Interviewer: The target is glutathione peroxidase: MASATSFYDFKPLDKRGQEVPLADYKGKVVLIVNTASKCGFTPQYEGLEKIYKSIKDKYPDDFTILGFPCNQFGGQEPGSNDEIQNFCLVNYGVSFPIMQKIDVNGEKASDLYEWLKAEKPGLMGLKRIKWNFEKFLVGRDGKVKGRWASTTKPESLEKPILDELEKSAGPAN

The starting minibinder is: GLSPEEVLDIASQAMLDAVPDGDAAKAVRLHERLVRRYPGQPKLVAELHIYLLIAKEERAYQERAAQ

Predicted complex (target, then binder):
């Protein structure tokens, strides 16, 4: 049964607590990543920035990455939103949006993340986010196309992202 | 007995709990035991391997941060 809720119904908060309507991304491919500044996988920001720039060169208006800082895994994102923004810019030159820090699991979990997990559970049907730097890919039609664990390097996602971008905007037709 | 999903839930948490303890060897031993215990469960084994890799990476990070 199709969900009544759409990716485009969500309005996560940016670094300043202002709503970012995901409806503004209709027809675009969006990579969603939960992030942390003090994690063994934090160097993945380099690969994320690399694919962001590479893909934007080819598809300047059709792609973004949304990073969602989260402190639920090992306490590895303890800083304020301002400190997180500074860390990402200074240490990794991140140019894609880093949003307000959220929870991704539990009673106070982001409604966007509850939706993502329901749409694309893990391999064994286990929904919860397990660690920092899990990735969800949302296609041009607003459907979740893939979910990858922390151990998947961002560079390996360039191909599946480009494959989604090469698809026409047919569902909107 | 426990379903494969319940085994994954419990075991993955146990392997990730070793990360704050700094004991990657504990996560490796648990993984080895589980792989031997559930040889007919390839999806379970593949998922548990992901959590082993997370534990190893975080241990390496902790060692670098201690330098």
């Amino acid at each position: 049964m199709a969900s009544a809720t759409s990716f485009y119904d969500f309005k996560p908060l940016d670094k300043r607590g202002q709503e970012v309507p995901l409806a503004d991304y209709k027809g675009k491919v969006v990579l969603i990543v939960n992030t942390a500044s003090k994690c063994g996988f934090t160097p993945q920001y380099e690969g994320l920035e690399k694919i962001y720039k590479s893909i934007k060169d080819k598809y300047p208006d059709d792609f973004t990455i949304l990073g969602f800082p989260c402190n639920q895994f090992g306490g590895q994102e303890p800083g304020s939103n301002d400190e997180i923004q500074n860390f990402c810019l200074v240490n990794y030159g991140v140019s894609f949006p880093i949003m307000q820090k959220i929870d991704v699991n539990g009673e106070k979990a982001s409604d966007l993340y509850e939706w993502l997990k329901a749409e694309k559970p893990g391999l064994m049907g286990l929904k919860r986010i397990k660690w920092n730097f899990e990735k969800f890919l949302v296609g041009r039609d607003g459907k979740v196309k893939g979910r990858w664990a922390s151990t998947t390097k961002p560079e390996s996602l360039e191909k599946p992202i480009l494959d989604e971008l090469e698809k026409s905007a047919g569902p909107a037709n | 007995g426990l379903s494969p999903e319940e085994v994954l839930d419990i075991a993955s948490q146990a392997m990730l709990d070793a990360v704050p303890d700094g004991d990657a060897a504990k996560a490796v031993r648990l993984h080895e035991r589980l792989v031997r215990r559930y040889p007919g469960q390839p999806k379970l084994v593949a998922e548990l391997h992901i959590y082993l890799l997370i534990a190893k990476e975080e241990r390496a990070y902790q060692e670098r941060a201690a330098q």

Designer: All structures and binding changes here are computed predictions, unconfirmed by measurement.

Interviewer: The first step is E57Y with Y61V, in binder helix 3. Glu57 touches the target's Gly40 and Phe41, while Tyr61 covers Lys38 through Gly40 and hydrogen-bonds to the Lys38 backbone. What happens?

Designer: Predicted affinity falls sharply, and no reliable bound structure emerges. Valine may be too short to replace the ring, but either replacement could be responsible.

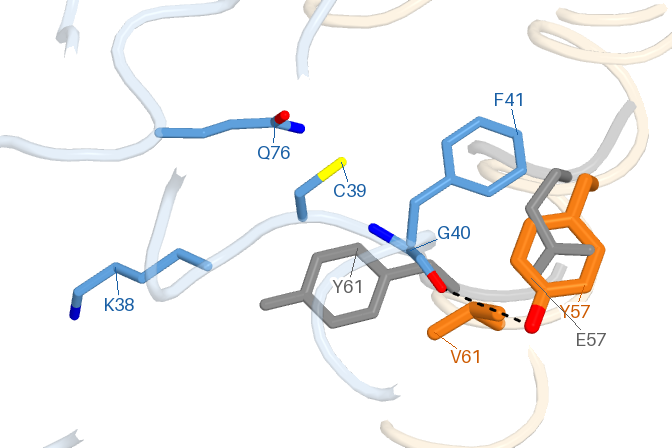
E57Y and Y61V near target Lys38 through Phe41, with old side chains gray, new ones orange and target residues blue. Dashes in these pictures mark polar contacts in a single prediction; the text goes by what most predictions agree on, which may be fewer bonds.

Interviewer: What about P20K in helix 1 and L53E in helix 3? Pro20 has no stable partner, and Leu53 meets target Thr151.

Designer: The pair is predicted to improve binding greatly and becomes the parent, the design that edits build on. Lys20 reaches target Trp131, while Glu53 only grazes Phe41 and Thr151. Lysine's long chain may offer useful contact with the ring, though neither replacement is isolated.

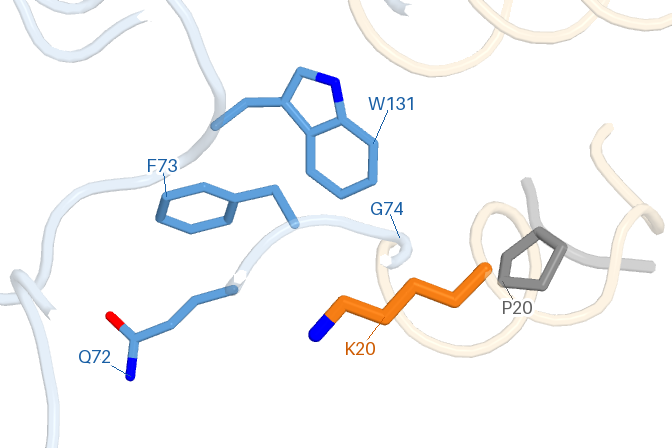
P20K near target Phe73, Gly74 and Trp131.

Interviewer: Next come I50E and E57R in helix 3. Ile50 lies against target Lys130, and Glu57 against Gly40 and Phe41.

Designer: They are predicted to impair binding, so the parent stays. Glu50 hydrogen-bonds to target Thr151, and Arg57 keeps the old partners. The bond may not repay the loss of hydrophobic contact.

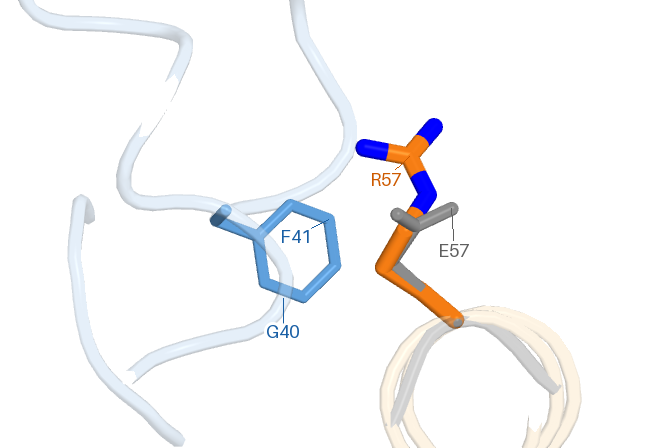
E57R beside target Gly40 and Phe41.

Interviewer: And E5D with L8F in helix 1? Both old residues touch target Met124, and Leu8 also meets Leu126.

Designer: Predicted affinity falls steeply. Asp5 only brushes Met124, while Phe8 keeps both partners. The ring may fit this hydrophobic loop poorly, but the contacts hardly explain so large a loss.

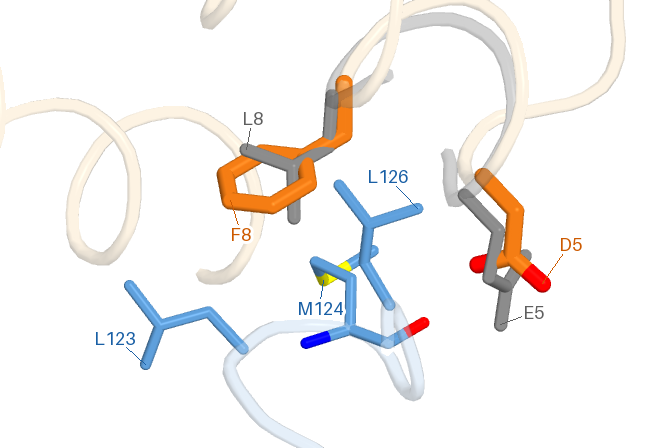
E5D and L8F near target Leu123, Met124 and Leu126.

Interviewer: How do E47H and E58L fare in helix 3? Glu47 touches target Leu123 and forms a salt bridge with Lys130. Glu58 hydrogen-bonds to target Gln76, Trp131 and the Gly40 backbone.

Designer: They are predicted to be strongly deleterious, and the binder cannot be placed reliably. Leucine's side chain cannot hydrogen-bond and histidine lacks the negative charge, so two polar anchors probably go together.

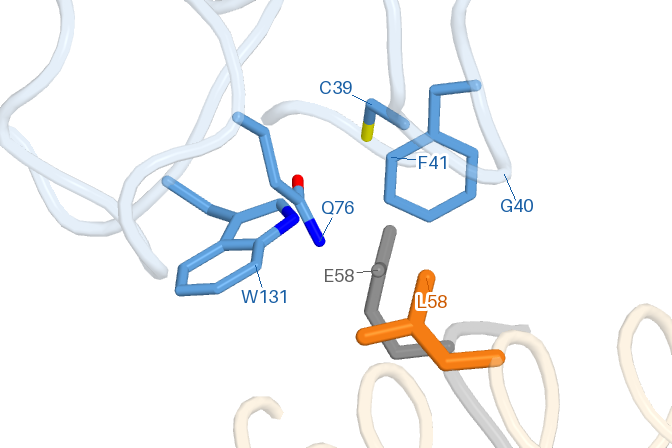
E58L among target Gly40, Gln76 and Trp131.

Interviewer: Then E47D with Y61L, where Glu47 pairs with target Lys130 and Tyr61 covers Lys38 through Gly40?

Designer: Predicted affinity drops a long way. Asp47 touches target Leu123 and Met124 without the salt bridge, and Leu61 loses Lys38. Both may lack the necessary reach.

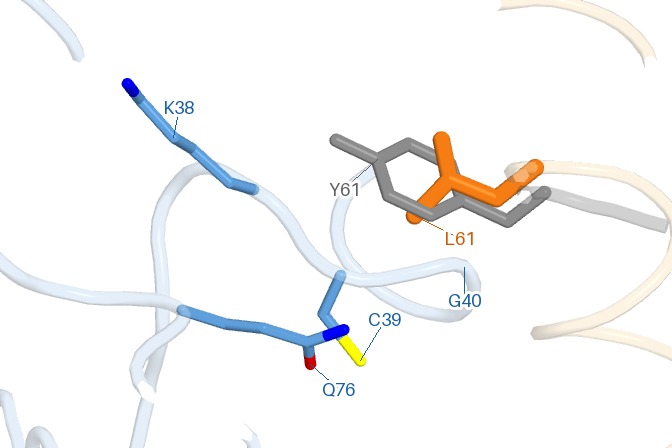
Y61L beside target Lys38, Cys39 and Gly40.

Interviewer: What of E5I and L16K in helix 1? Glu5 rests on target Met124, and Leu16 on Trp131.

Designer: Predicted affinity rises, making this the new parent. Ile5 has no lasting contact, but Lys16 touches target Phe73 as well as Trp131. Binder Pro4, Met15 and Val19 gain contacts, while Leu8 and Asp9 lose some. A closer fit around the aromatic rings may help, though the credit cannot be divided.

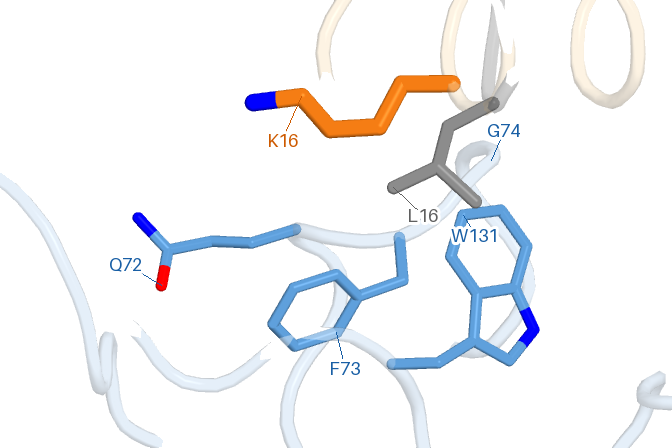
L16K near target Phe73 and Trp131, with the old binder laid onto the new pose.

Interviewer: Now K20Q and E47Y. In this parent, Lys20 touches target Gly74, and Glu47 still meets Leu123 and Lys130.

Designer: This is predicted to impair binding severely. Gln20 touches target Gly74 and Trp131, and Tyr47 spreads over Leu123, Leu126 and Lys130. The extra contact apparently cannot replace the salt bridge.

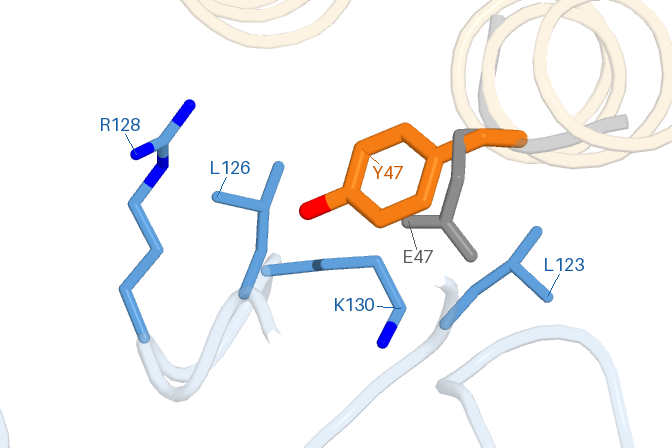
E47Y among target Leu123, Leu126 and Lys130.

Interviewer: What about D9Q with E47D? Asp9, in helix 1, forms a salt bridge with target Arg128, as Glu47 does with Lys130.

Designer: Predicted affinity falls greatly. Gln9 touches target Leu126 and loses its bridge, while Asp47 keeps its own this time. The missing charge at 9 or poorer geometry at 47 could be the cause.

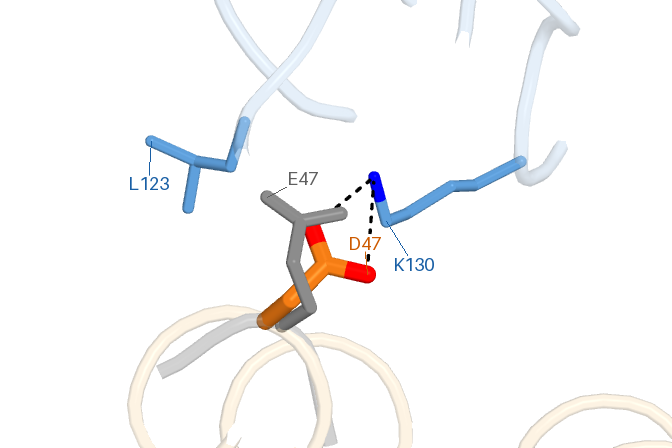
E47D beside target Leu123 and Lys130.

Interviewer: And E47D with E58Y? Glu47 pairs with target Lys130, and Glu58 bonds to Gly40, Gln76 and Trp131.

Designer: The step is predicted to be highly deleterious, with no trustworthy complex to inspect. Tyrosine is probably too bulky for the carboxylate's polar niche, and shortening residue 47 may add to the cost.

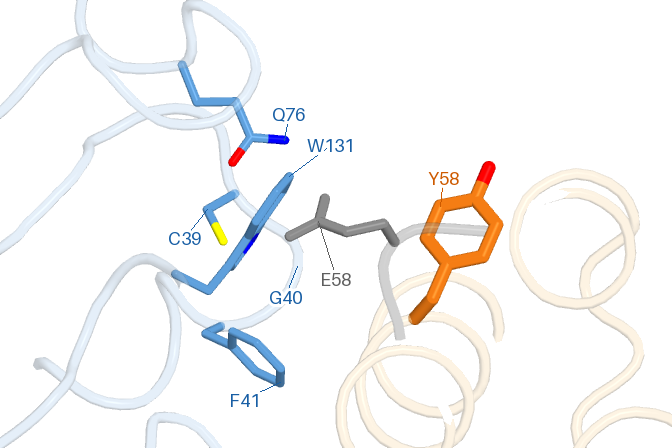
E58Y among target Gly40, Gln76 and Trp131.

Interviewer: Next are K20M and Y61D. Lys20 meets target Gly74, and Tyr61 lies along Lys38, Cys39 and Gly40.

Designer: There is a large fall in predicted affinity. Met20 finds no steady partner. Asp61 touches target Cys39 and hydrogen-bonds to Gln76 and the Gly40 backbone. Those bonds may not offset losing the ring and stripping water from a charge.

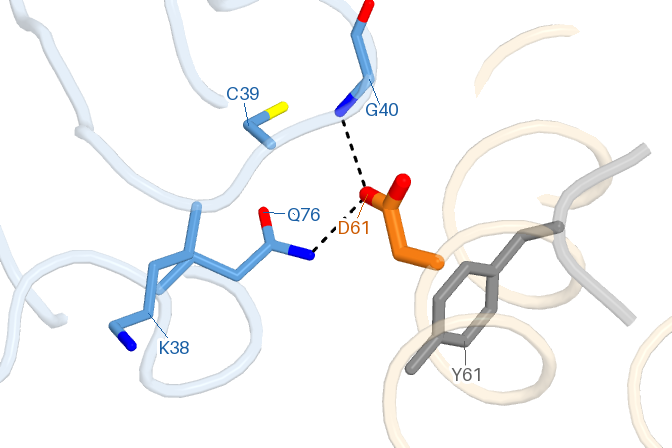
Y61D near target Cys39, Gly40 and Gln76, with the old binder laid onto the new pose.

Interviewer: How about K16I with V19N in helix 1? Lys16 touches target Phe73 and Trp131, and Val19 meets Gly74, Gln76 and Trp131.

Designer: They are predicted to impair binding. Each new residue keeps only Trp131, which suggests that contact with the neighbouring target loop matters.

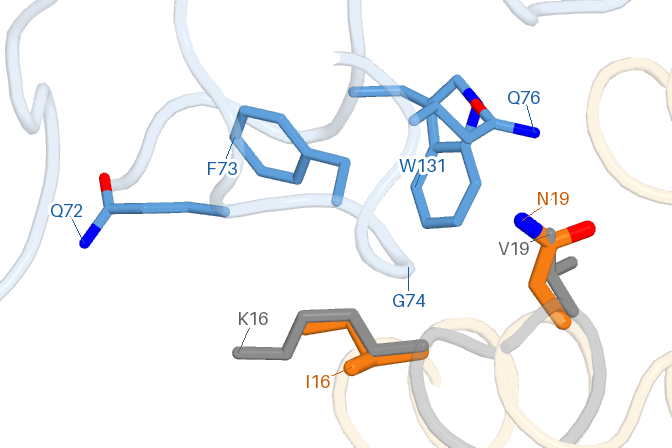
K16I and V19N near target Phe73, Gly74, Gln76 and Trp131.

Interviewer: Then K16Y with E47Q, where Lys16 spans target Phe73 and Trp131, and Glu47 meets Leu123 and Lys130?

Designer: Predicted affinity falls sharply. Tyr16 keeps both aromatic partners, but Gln47 retains only Leu123. Glutamine has glutamate's length without its charge, so the lost bridge is a likely cause, although helix 1 also sheds contacts.

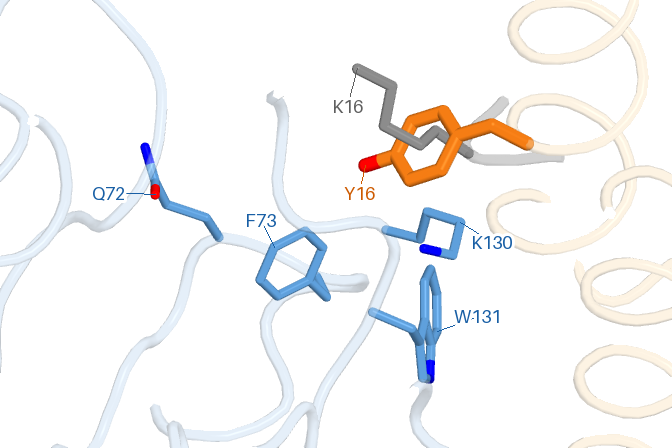
K16Y near target Phe73 and Trp131, with the old binder laid onto the new pose.

Interviewer: What do K43A and Y61L do? Lys43, in helix 3, touches target Met124, and Tyr61 covers Lys38 through Gly40.

Designer: They are predicted to be deleterious. Ala43 just grazes target Leu123, and Leu61 keeps Cys39 and Gly40 but again misses Lys38. The smaller side chains probably cover too little surface.

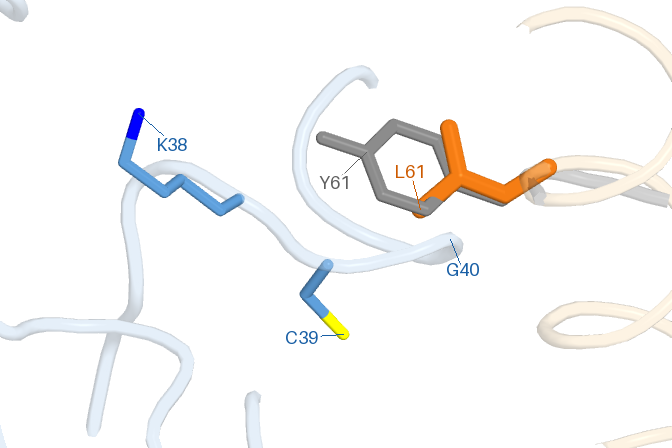
Y61L against target Lys38, Cys39 and Gly40.

Interviewer: And E47L with Y51A in helix 3? Glu47 pairs with target Lys130, and Tyr51 leans on that same lysine.

Designer: Predicted affinity drops steeply. Leu47 touches target Leu123 and Met124, while Ala51 has no stable contact. Releasing Lys130 at both positions plausibly explains it.

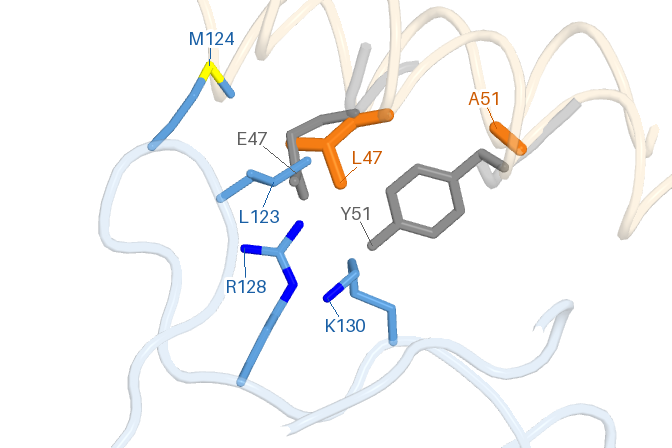
E47L and Y51A near target Leu123, Met124 and Lys130.

Interviewer: Now D9L and Y61K. Asp9 pairs with target Arg128, and Tyr61 rests along Lys38 through Gly40.

Designer: The pair is predicted to impair binding greatly. Leu9 touches target Leu126, and Lys61 meets Gly40 and hydrogen-bonds to the Lys38 backbone. These seem poor substitutes for a salt bridge and a broad ring.

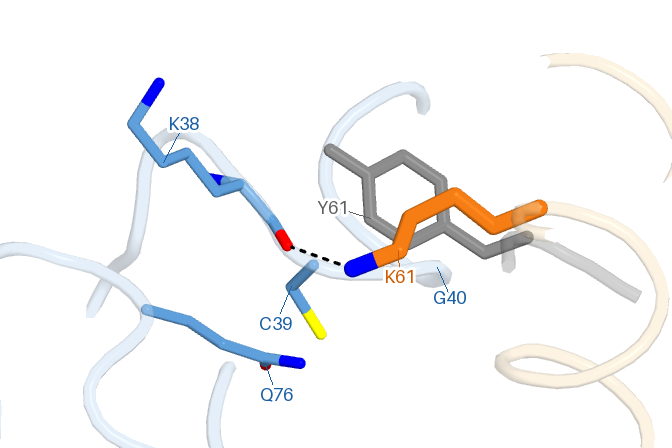
Y61K beside target Lys38, Cys39 and Gly40.

Interviewer: What about L44K with E47H in helix 3? Leu44 brushes target Met124, and Glu47 meets Leu123 and Lys130.

Designer: They are predicted to be strongly deleterious, and no dependable pose results. Adding a positive charge and removing a negative one near target Lys130 may be unfavorable.

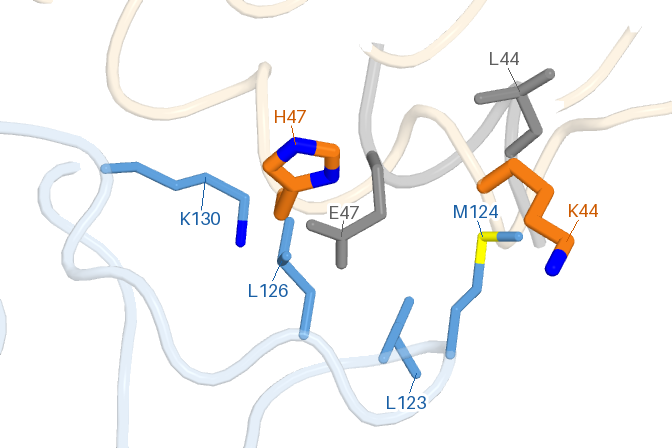
L44K and E47H near target Leu123, Met124 and Lys130, with the variant laid onto the earlier design's pose.

Interviewer: And L44I with E47Q, starting from those same contacts?

Designer: Predicted affinity falls a long way. Ile44 sits against target Met124, and Gln47 touches Leu123 and Lys130 without a salt bridge. This again points to the charge, although position 47 never changes alone.

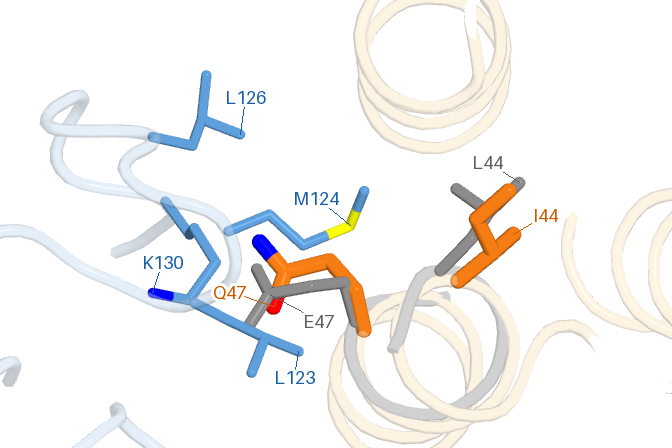
L44I and E47Q near target Leu123, Met124 and Lys130.

Interviewer: Which design comes out best overall?

Designer: The one carrying P20K, L53E, E5I and L16K, which is predicted to bind far better than the start: GLSPIEVLDIASQAMKDAVKDGDAAKAVRLHERLVRRYPGQPKLVAELHIYLEIAKEERAYQERAAQ

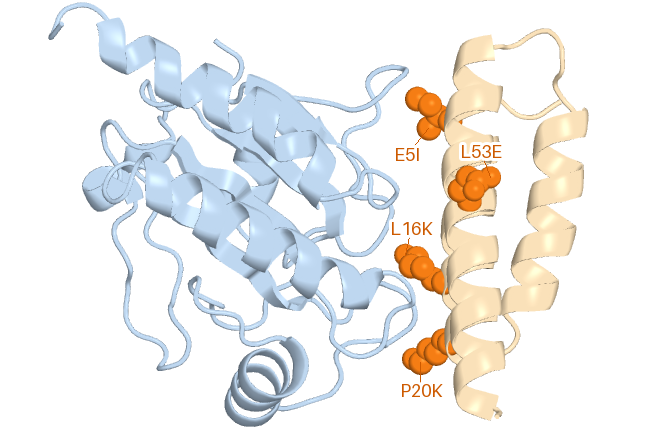
The final complex, with the target pale blue, the binder pale orange and side chains that differ from the start as orange spheres.

Interviewer: So what does this target want from a binder?

Designer: The predictions favor two helices lying across its loops, with three acidic anchors. Binder Asp9 pairs with target Arg128, binder Glu47 with target Lys130, and binder Glu58 bonds to target Gly40, Gln76 and Trp131.

They also favor broad surface contact around those anchors. Binder Tyr61 covers target Lys38 through Gly40, binder Ile50 and Tyr51 meet target Lys130, and hydrophobic binder Ile54 meets target Phe41 and Trp131. On helix 1, nonpolar Met15 and Val19 and the long chains of Lys16 and Lys20 cover the target patch around Phe73, Gly74 and Trp131, while binder Leu8 meets target Leu126.

Because replacements come in pairs, each position's preference is an inference. Still, the predictions argue against neutralizing the anchors, shortening Glu47 or giving up the ring at 61, even when the replacement makes new contacts.